The target was a DUF1508 domain-containing protein from Micromonosporaceae, possibly represented by a single domain. Its binding site lay mainly on β-strands, and the binder was a nanobody.

Target sequence: MEQRKHWWNGKWGRAARKDVYLRVSGDQWYVEQRAGGAEGVSHFFEYSSEEDALNTVRMLLAAPGDWRELSVRPPSR

Starting nanobody: EVQLLESGGGEVQPGGSLRLSCAASGFTVSSAPMSWYRQAPGKQREWVSVITTKGGPFYAESVKGRFTISRDNAKNTLYLQMSSLRAEDTAVYYCVRHRSKFVSTSPSTLDYWGQGTLVTVKP

Predicted structure:
Amino acid sequence: MEQRKHWWNGKWGRAARKDVYLRVSGDQWYVEQRAGGAEGVSHFFEYSSEEDALNTVRMLLAAPGDWRELSVRPPSR
Amino acid sequence: EVQLLESGGGEVQPGGSLRLSCAASGFTVSSAPMSWYRQAPGKQREWVSVITTKGGPFYAESVKGRFTISRDNAKNTLYLQMSSLRAEDTAVYYCVRHRSKFVSTSPSTLDYWGQGTLVTVKP
Repeated sequence: MEQRKHWWNGKWGRAARKDVYLRVSGDQWYVEQRAGGAEGVSHFFEYSSEEDALNTVRMLLAAPGDWRELSVRPPSR
Repeated sequence: EVQLLESGGGEVQPGGSLRLSCAASGFTVSSAPMSWYRQAPGKQREWVSVITTKGGPFYAESVKGRFTISRDNAKNTLYLQMSSLRAEDTAVYYCVRHRSKFVSTSPSTLDYWGQGTLVTVKP
């Protein structure tokens, strides 16, 4: 599974921090929304196309916050 | 009637490996997202891993790279392969079914729990 993009709402702590991840494996696309950092609660969405996954990402990024894209390193194989 | 029965727990030294199994009945294991949760003594239940209906595995950060979730549809069984075990992995491990295809790691979205199987990693 490859992480393609990662967004963060610019906030800290379990009450405020949100992260959104876009991932792909073969032809399946996944979106994870994580609330509260590494030990927080996650929601996972699965799609058969990048377009549908990105529509979900856009919906999630409409939430309040100073959303920014964080760097994703290329997969090392 | 839906039933989930875990097995494969036991005592292991740090760095060791175990494979947990969860025999499901009353539904097809691939028809719903399935998770492993764990509860350490004196702590709240904690999400460990999920496999989605399409087979997408996801892991808690604390176990990523060490644990592998899988299922065998012919045996109607969910698995958790645990490697590089640490003392903090000591817990009762539960097999759980998600109420719907919408996957959340919040316990409020889960409808059936197994009895649990104890994993003890010696200090």

All structures were computed, and every change in binding reflects a model's assessment of the interface rather than a measurement. Residues are numbered sequentially, not by an antibody scheme.

The site centred on target Phe44, surrounded by binder Trp47 in the framework, Val50 and Phe58 in CDR2, and Val103 in CDR3. The CDR3 backbone paired with the target strand at Ser42 and Phe44, while CDR2 hydrogen-bonded to target Glu46. Each mutant was built on and compared with the best design so far, termed the baseline.

V50L+F102E altered binder Val50, which touched target Phe44, and Phe102 in CDR3, which lay against target His43 and Phe45. The pair was predicted to leave a weaker binder and was dropped. No reliable pose emerged. A carboxylate may suit that aromatic patch poorly, but the two effects could not be separated.

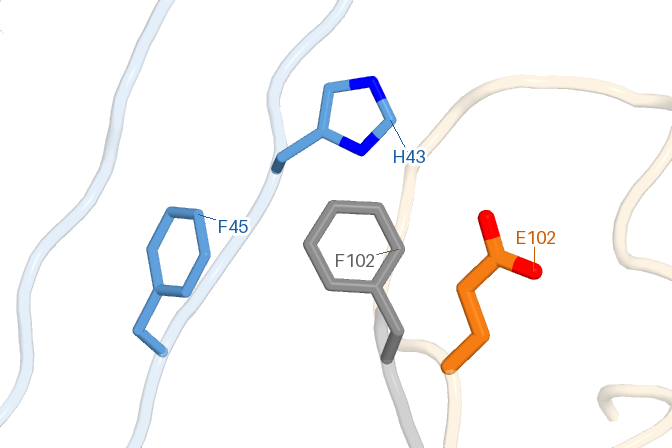
F102E beside target His43 and Phe45, with the old side chain gray, the new one orange and target residues blue. The close-ups each come from a single predicted structure, whose polar contacts are dashed; the description keeps to bonds found in a majority of the models.

T105L replaced a CDR3 threonine that rested on target Ser42 and bonded to its backbone through both main chain and side chain. The mutant was expected to bind far less tightly, and its placement was uncertain. Leucine has no hydroxyl, so the loss of the side-chain bond probably contributed.

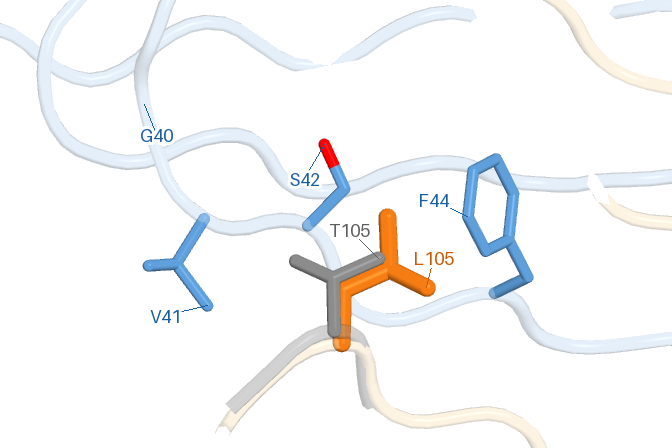
T105L near target Val41, Ser42 and Phe44.

S106D+S108N changed two CDR3 serines, of which Ser106 grazed target Val41 and Ser108 had no lasting contact. The mutant was modelled as better able to bind and became the baseline. The new residues were equally peripheral, although binder Lys54 gained contact with target Gln28 and binder Thr53 lost a hydrogen bond to target Glu46. These shifts did not readily explain the gain.

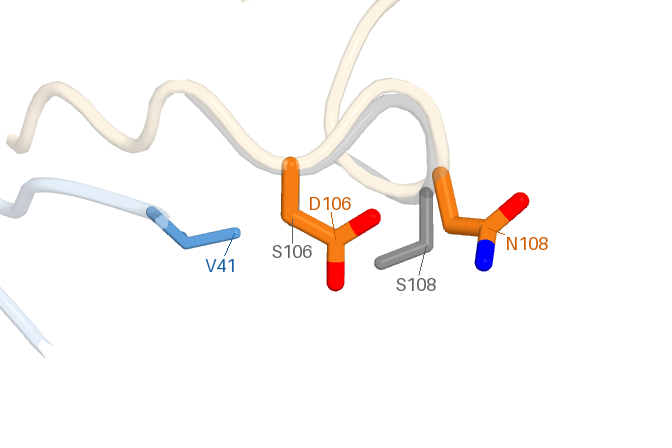
S106D+S108N with target Val41.

T105L was repeated on this baseline, again removing the hydroxyl bonded to target Ser42. Predicted binding strength fell sharply, with no dependable pose. The nearby substitutions apparently did not relieve the need for threonine.

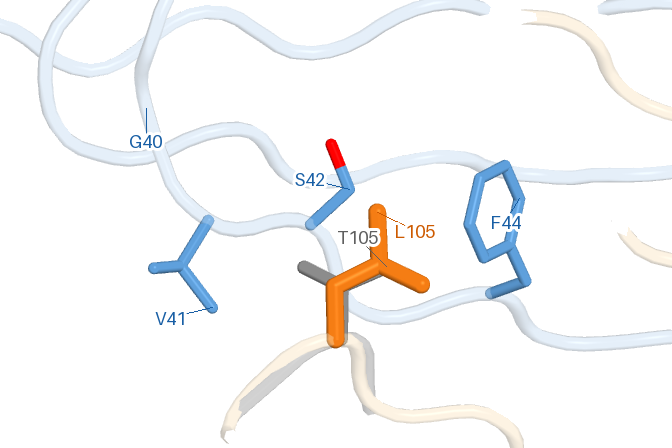
T105L alongside target Gly40, Val41, Ser42 and Phe44.

F58Y added a hydroxyl to the CDR2 ring lying against target Met1, Tyr30 and Phe44. It left a much weaker predicted binder that could not be placed with confidence. This largely nonpolar niche may lack either room or a bonding partner for a hydroxyl.

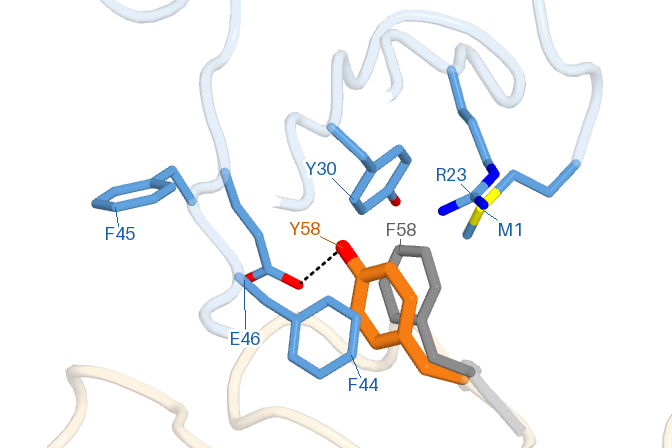
F58Y among target Met1, Arg23, Tyr30 and Phe44.

F58N+D106Q exchanged the same ring for a small amide and replaced binder Asp106, at the edge of target Val41. The nanobody was expected to bind much less tightly, and its contacts could not be assigned. Lost aromatic packing was a plausible cause, though D106Q may have contributed.

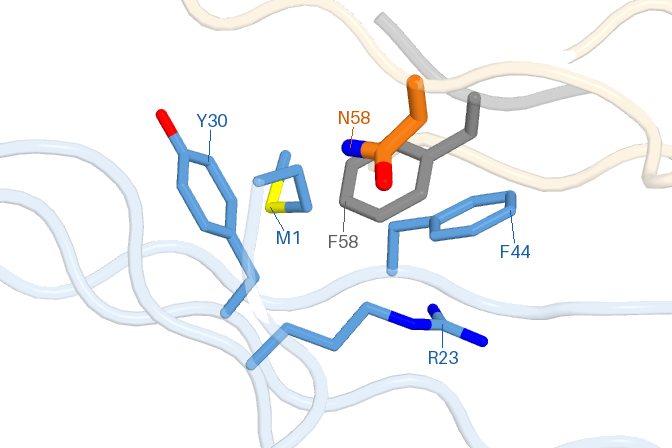
F58N with target Met1, Arg23, Tyr30 and Phe44.

T52L+T105P removed two binder threonines, hydrogen-bonded to target Glu46 and Ser42 respectively. The mutant was computed to be far less able to bind and had no settled pose. Both hydroxyls were gone, and proline also lacks a backbone amide hydrogen, so both loops may have lost anchorage.

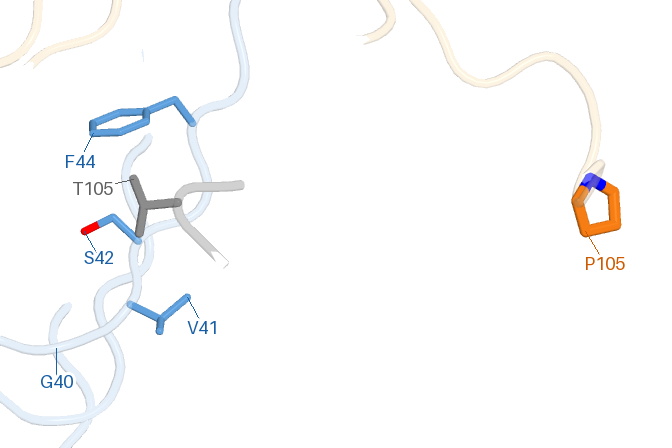
T105P, laid onto the baseline pose, near target Ser42 and Phe44.

K54R+F58W enlarged two CDR2 residues: Lys54, against target Gln28 and Glu46, and Phe58, against target Met1, Tyr30 and Phe44. Modelled binding strength shrank greatly, and no trustworthy complex resulted. The indole may have been too bulky, although an effect of arginine could not be excluded.

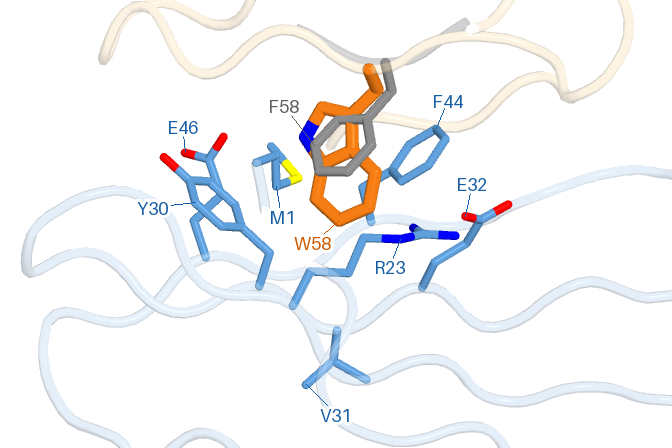
F58W amid target Met1, Arg23, Tyr30 and Phe44.

V103M lengthened the CDR3 residue that both touched target Phe44 and paired with its backbone. The substitution was predicted to leave a weaker binder. Methionine kept both interactions, so the contacts offered no explanation; perhaps β-branched valine better supported an extended strand.

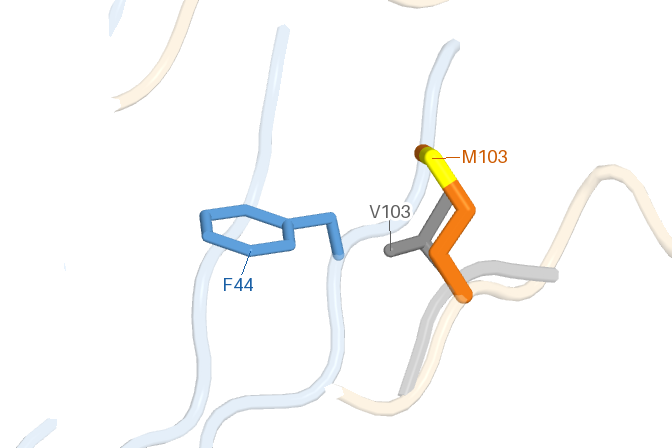
V103M beside target Phe44.

F102P replaced a CDR3 ring that, in this baseline, touched target Phe45. The mutant was expected to bind more tightly and was carried forward. Proline retained that contact, and binder Phe58 additionally reached target Arg23. Proline may have stiffened the loop next to the paired strand while still supplying a nonpolar surface.

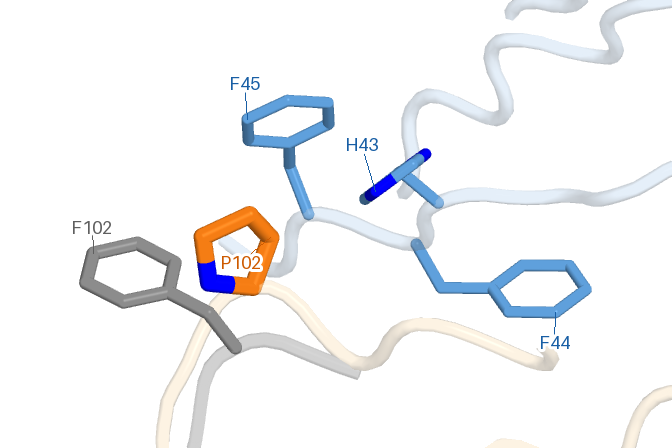
F102P with target His43, Phe44 and Phe45.

P102F+T105P restored phenylalanine opposite target Phe45 and replaced the threonine bonded to target Ser42. The nanobody was modelled as much less able to bind, with no clear pose. The reversion undid a favorable change, and proline at 105 probably disturbed strand pairing as well.

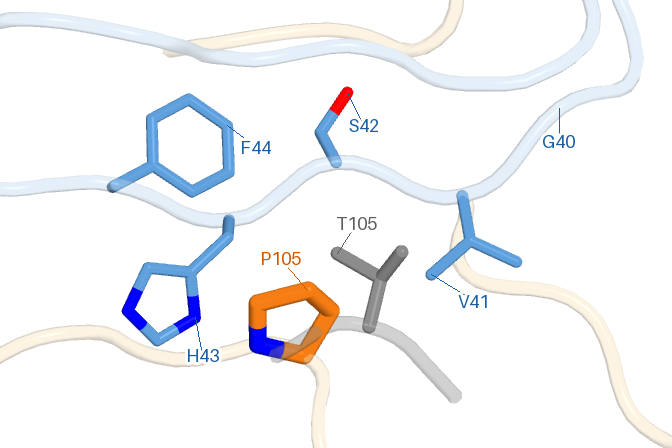
T105P beside target residues Gly40 to Phe44.

F58Y was tested in the Pro102 baseline, where binder Phe58 met target Met1, Arg23, Tyr30 and Phe44. Computed binding strength dropped steeply, and the pose was again unreliable. Even with an arginine nearby, the niche seemed not to accommodate a hydroxyl.

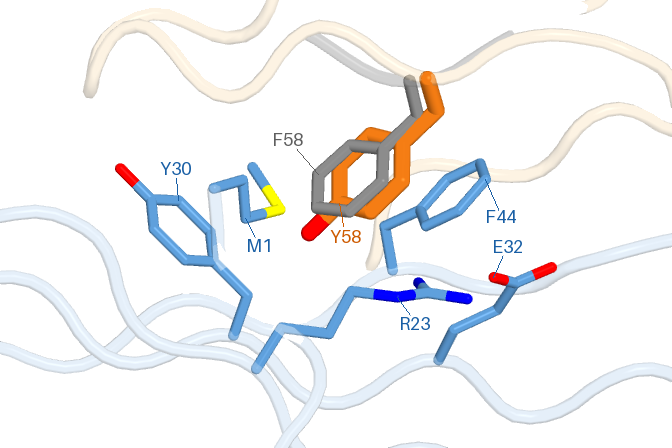
F58Y near target Met1, Arg23, Tyr30 and Phe44.

G56F placed a large side chain on a CDR2 glycine whose backbone bonded to target Tyr30. It left a far weaker predicted binder without a credible pose. The ring may have crowded the target, or the loop may need backbone angles that glycine adopts most easily.

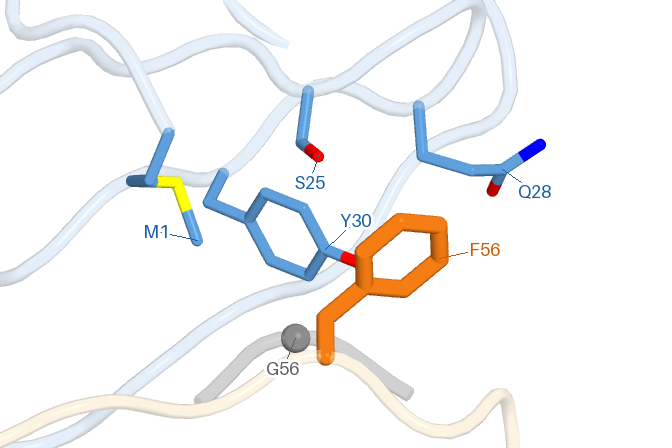
G56F with target Met1, Ser25, Gln28 and Tyr30.

F58L+V103L put leucine at two binder positions contacting target Phe44. The mutant was expected to bind far less tightly. Both leucines still touched Phe44, but CDR2 contacts shifted: new hydrogen bonds formed to target Tyr30 and Ser25, backbone bonds to target Glu46 disappeared, and binder Val50 left Phe44. Leucine possibly fitted less snugly, though neither substitution was isolated.

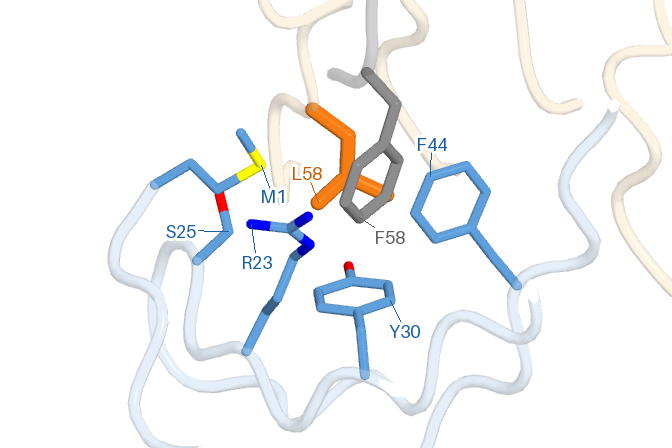
F58L among target Met1, Arg23, Ser25, Tyr30 and Phe44.

P102A removed the binder's proline ring from beside target Phe45. The mutant was computed to be much less able to bind. Alanine made no consistent contact, despite some added contacts elsewhere with target Glu46 and Arg34. Position 102 therefore seemed to need enough nonpolar surface to reach Phe45, as proline and phenylalanine both did.

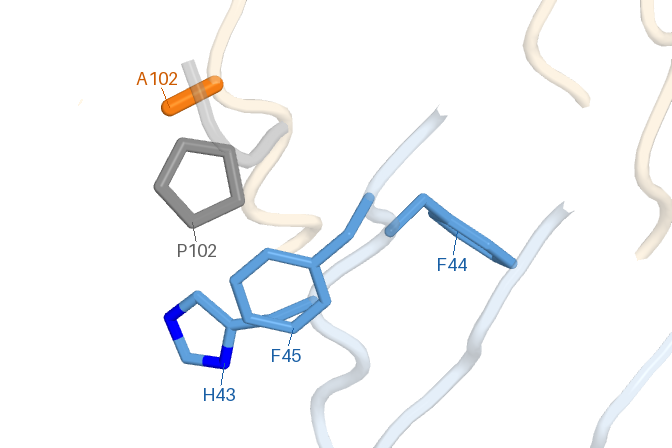
P102A beside target His43, Phe44 and Phe45.

V50L+F58V enlarged one binder neighbour of target Phe44 and shrank another, the ring that also met target Met1, Arg23 and Tyr30. Predicted binding strength declined severely, and no pose was secure. Extra bulk at 50 presumably could not make up for the missing ring.

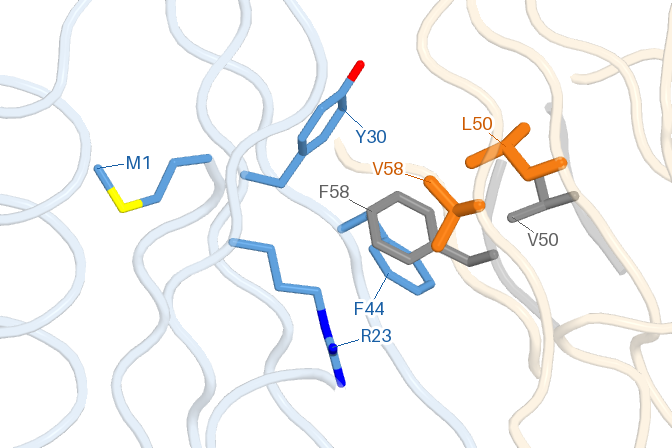
V50L+F58V with target Met1, Arg23, Tyr30 and Phe44.

V50L alone added one carbon to the binder side chain adjoining target Phe44. It was predicted to leave a stronger binder and became the baseline. Leucine kept that contact and binder Thr52 gained one with target Tyr30, whereas binder Val103 stopped packing against Phe44 and hydrogen bonds from Thr53 and Ser104 to the target were lost. Leucine probably filled the space better, suggesting that the earlier V50L pairs suffered from their other substitutions.

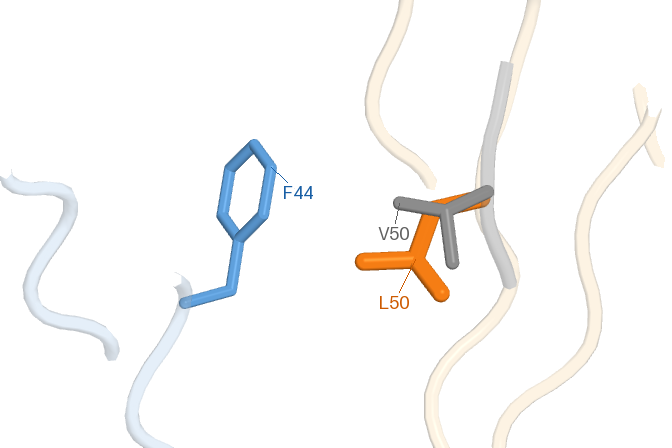
V50L beside target Phe44.

F58Y was then applied alongside Leu50, with binder Phe58 contacting target Met1, Tyr30 and Phe44. The mutant was expected to bind much less tightly and could not be reliably positioned. The same result in three backgrounds pointed to the hydroxyl itself.

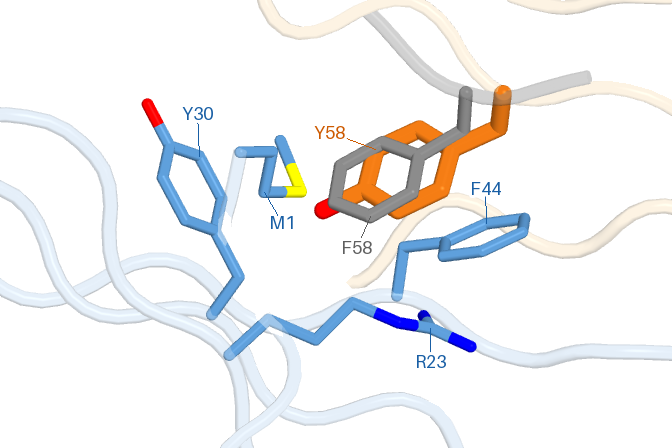
F58Y with target Met1, Arg23, Tyr30 and Phe44.

T105P alone replaced the binder threonine bonded to target Ser42, which now also touched target Phe44. The nanobody was modelled as far less able to bind, and its pose was undetermined. Proline was thus sufficient for a large loss, probably because it offers neither a hydroxyl nor a backbone donor.

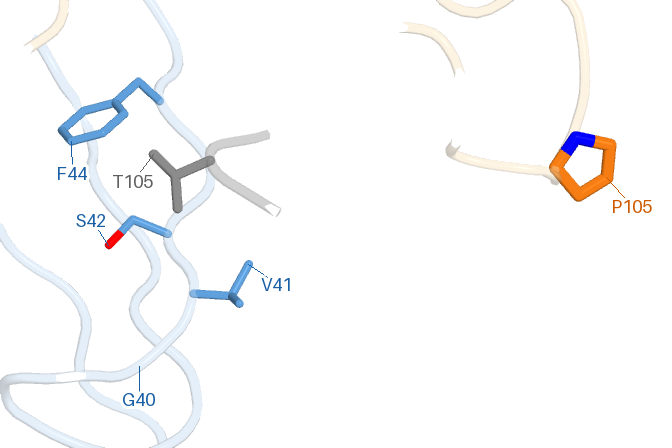
T105P, superimposed on the baseline pose, beside target Val41, Ser42 and Phe44.

The best design overall carried V50L+F102P+S106D+S108N. It was predicted to bind far better than the starting nanobody, and its interface was modelled with confidence.

Final nanobody: EVQLLESGGGEVQPGGSLRLSCAASGFTVSSAPMSWYRQAPGKQREWVSLITTKGGPFYAESVKGRFTISRDNAKNTLYLQMSSLRAEDTAVYYCVRHRSKPVSTDPNTLDYWGQGTLVTVKP

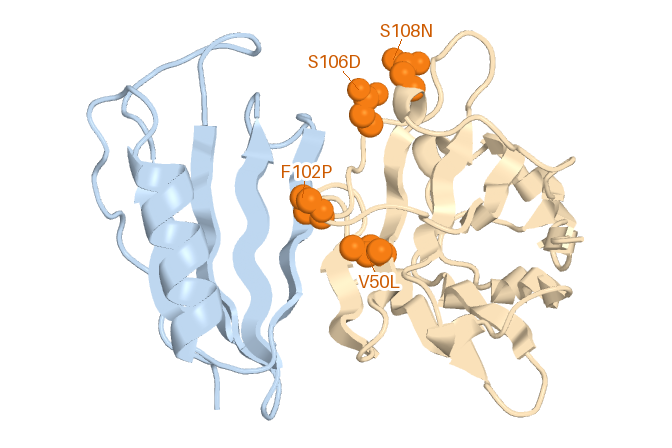
The final complex, with the target pale blue, the binder pale orange and side chains differing from the start as orange spheres.

Taken together, the predictions favored a binder that enclosed target Phe44 in closely fitting nonpolar side chains: leucine at 50 and phenylalanine at 58, alongside the unvaried Trp47. They also favored a CDR3 paired with the target strand, with proline at 102 against target Phe45, valine at 103, and threonine at 105 bonded to target Ser42. Binder Asp106 and Asn108 were supported only as a pair. At the rim, binder Thr52 and Lys54 held target Glu46, and binder Glu61 formed a salt bridge with target Arg34, although none was tested alone. The changes to avoid, on these predictions, were a hydroxyl at 58 and probably any other departure from phenylalanine there, bulk at Gly56, alanine and probably glutamate at 102, methionine at 103, and leucine or proline at 105.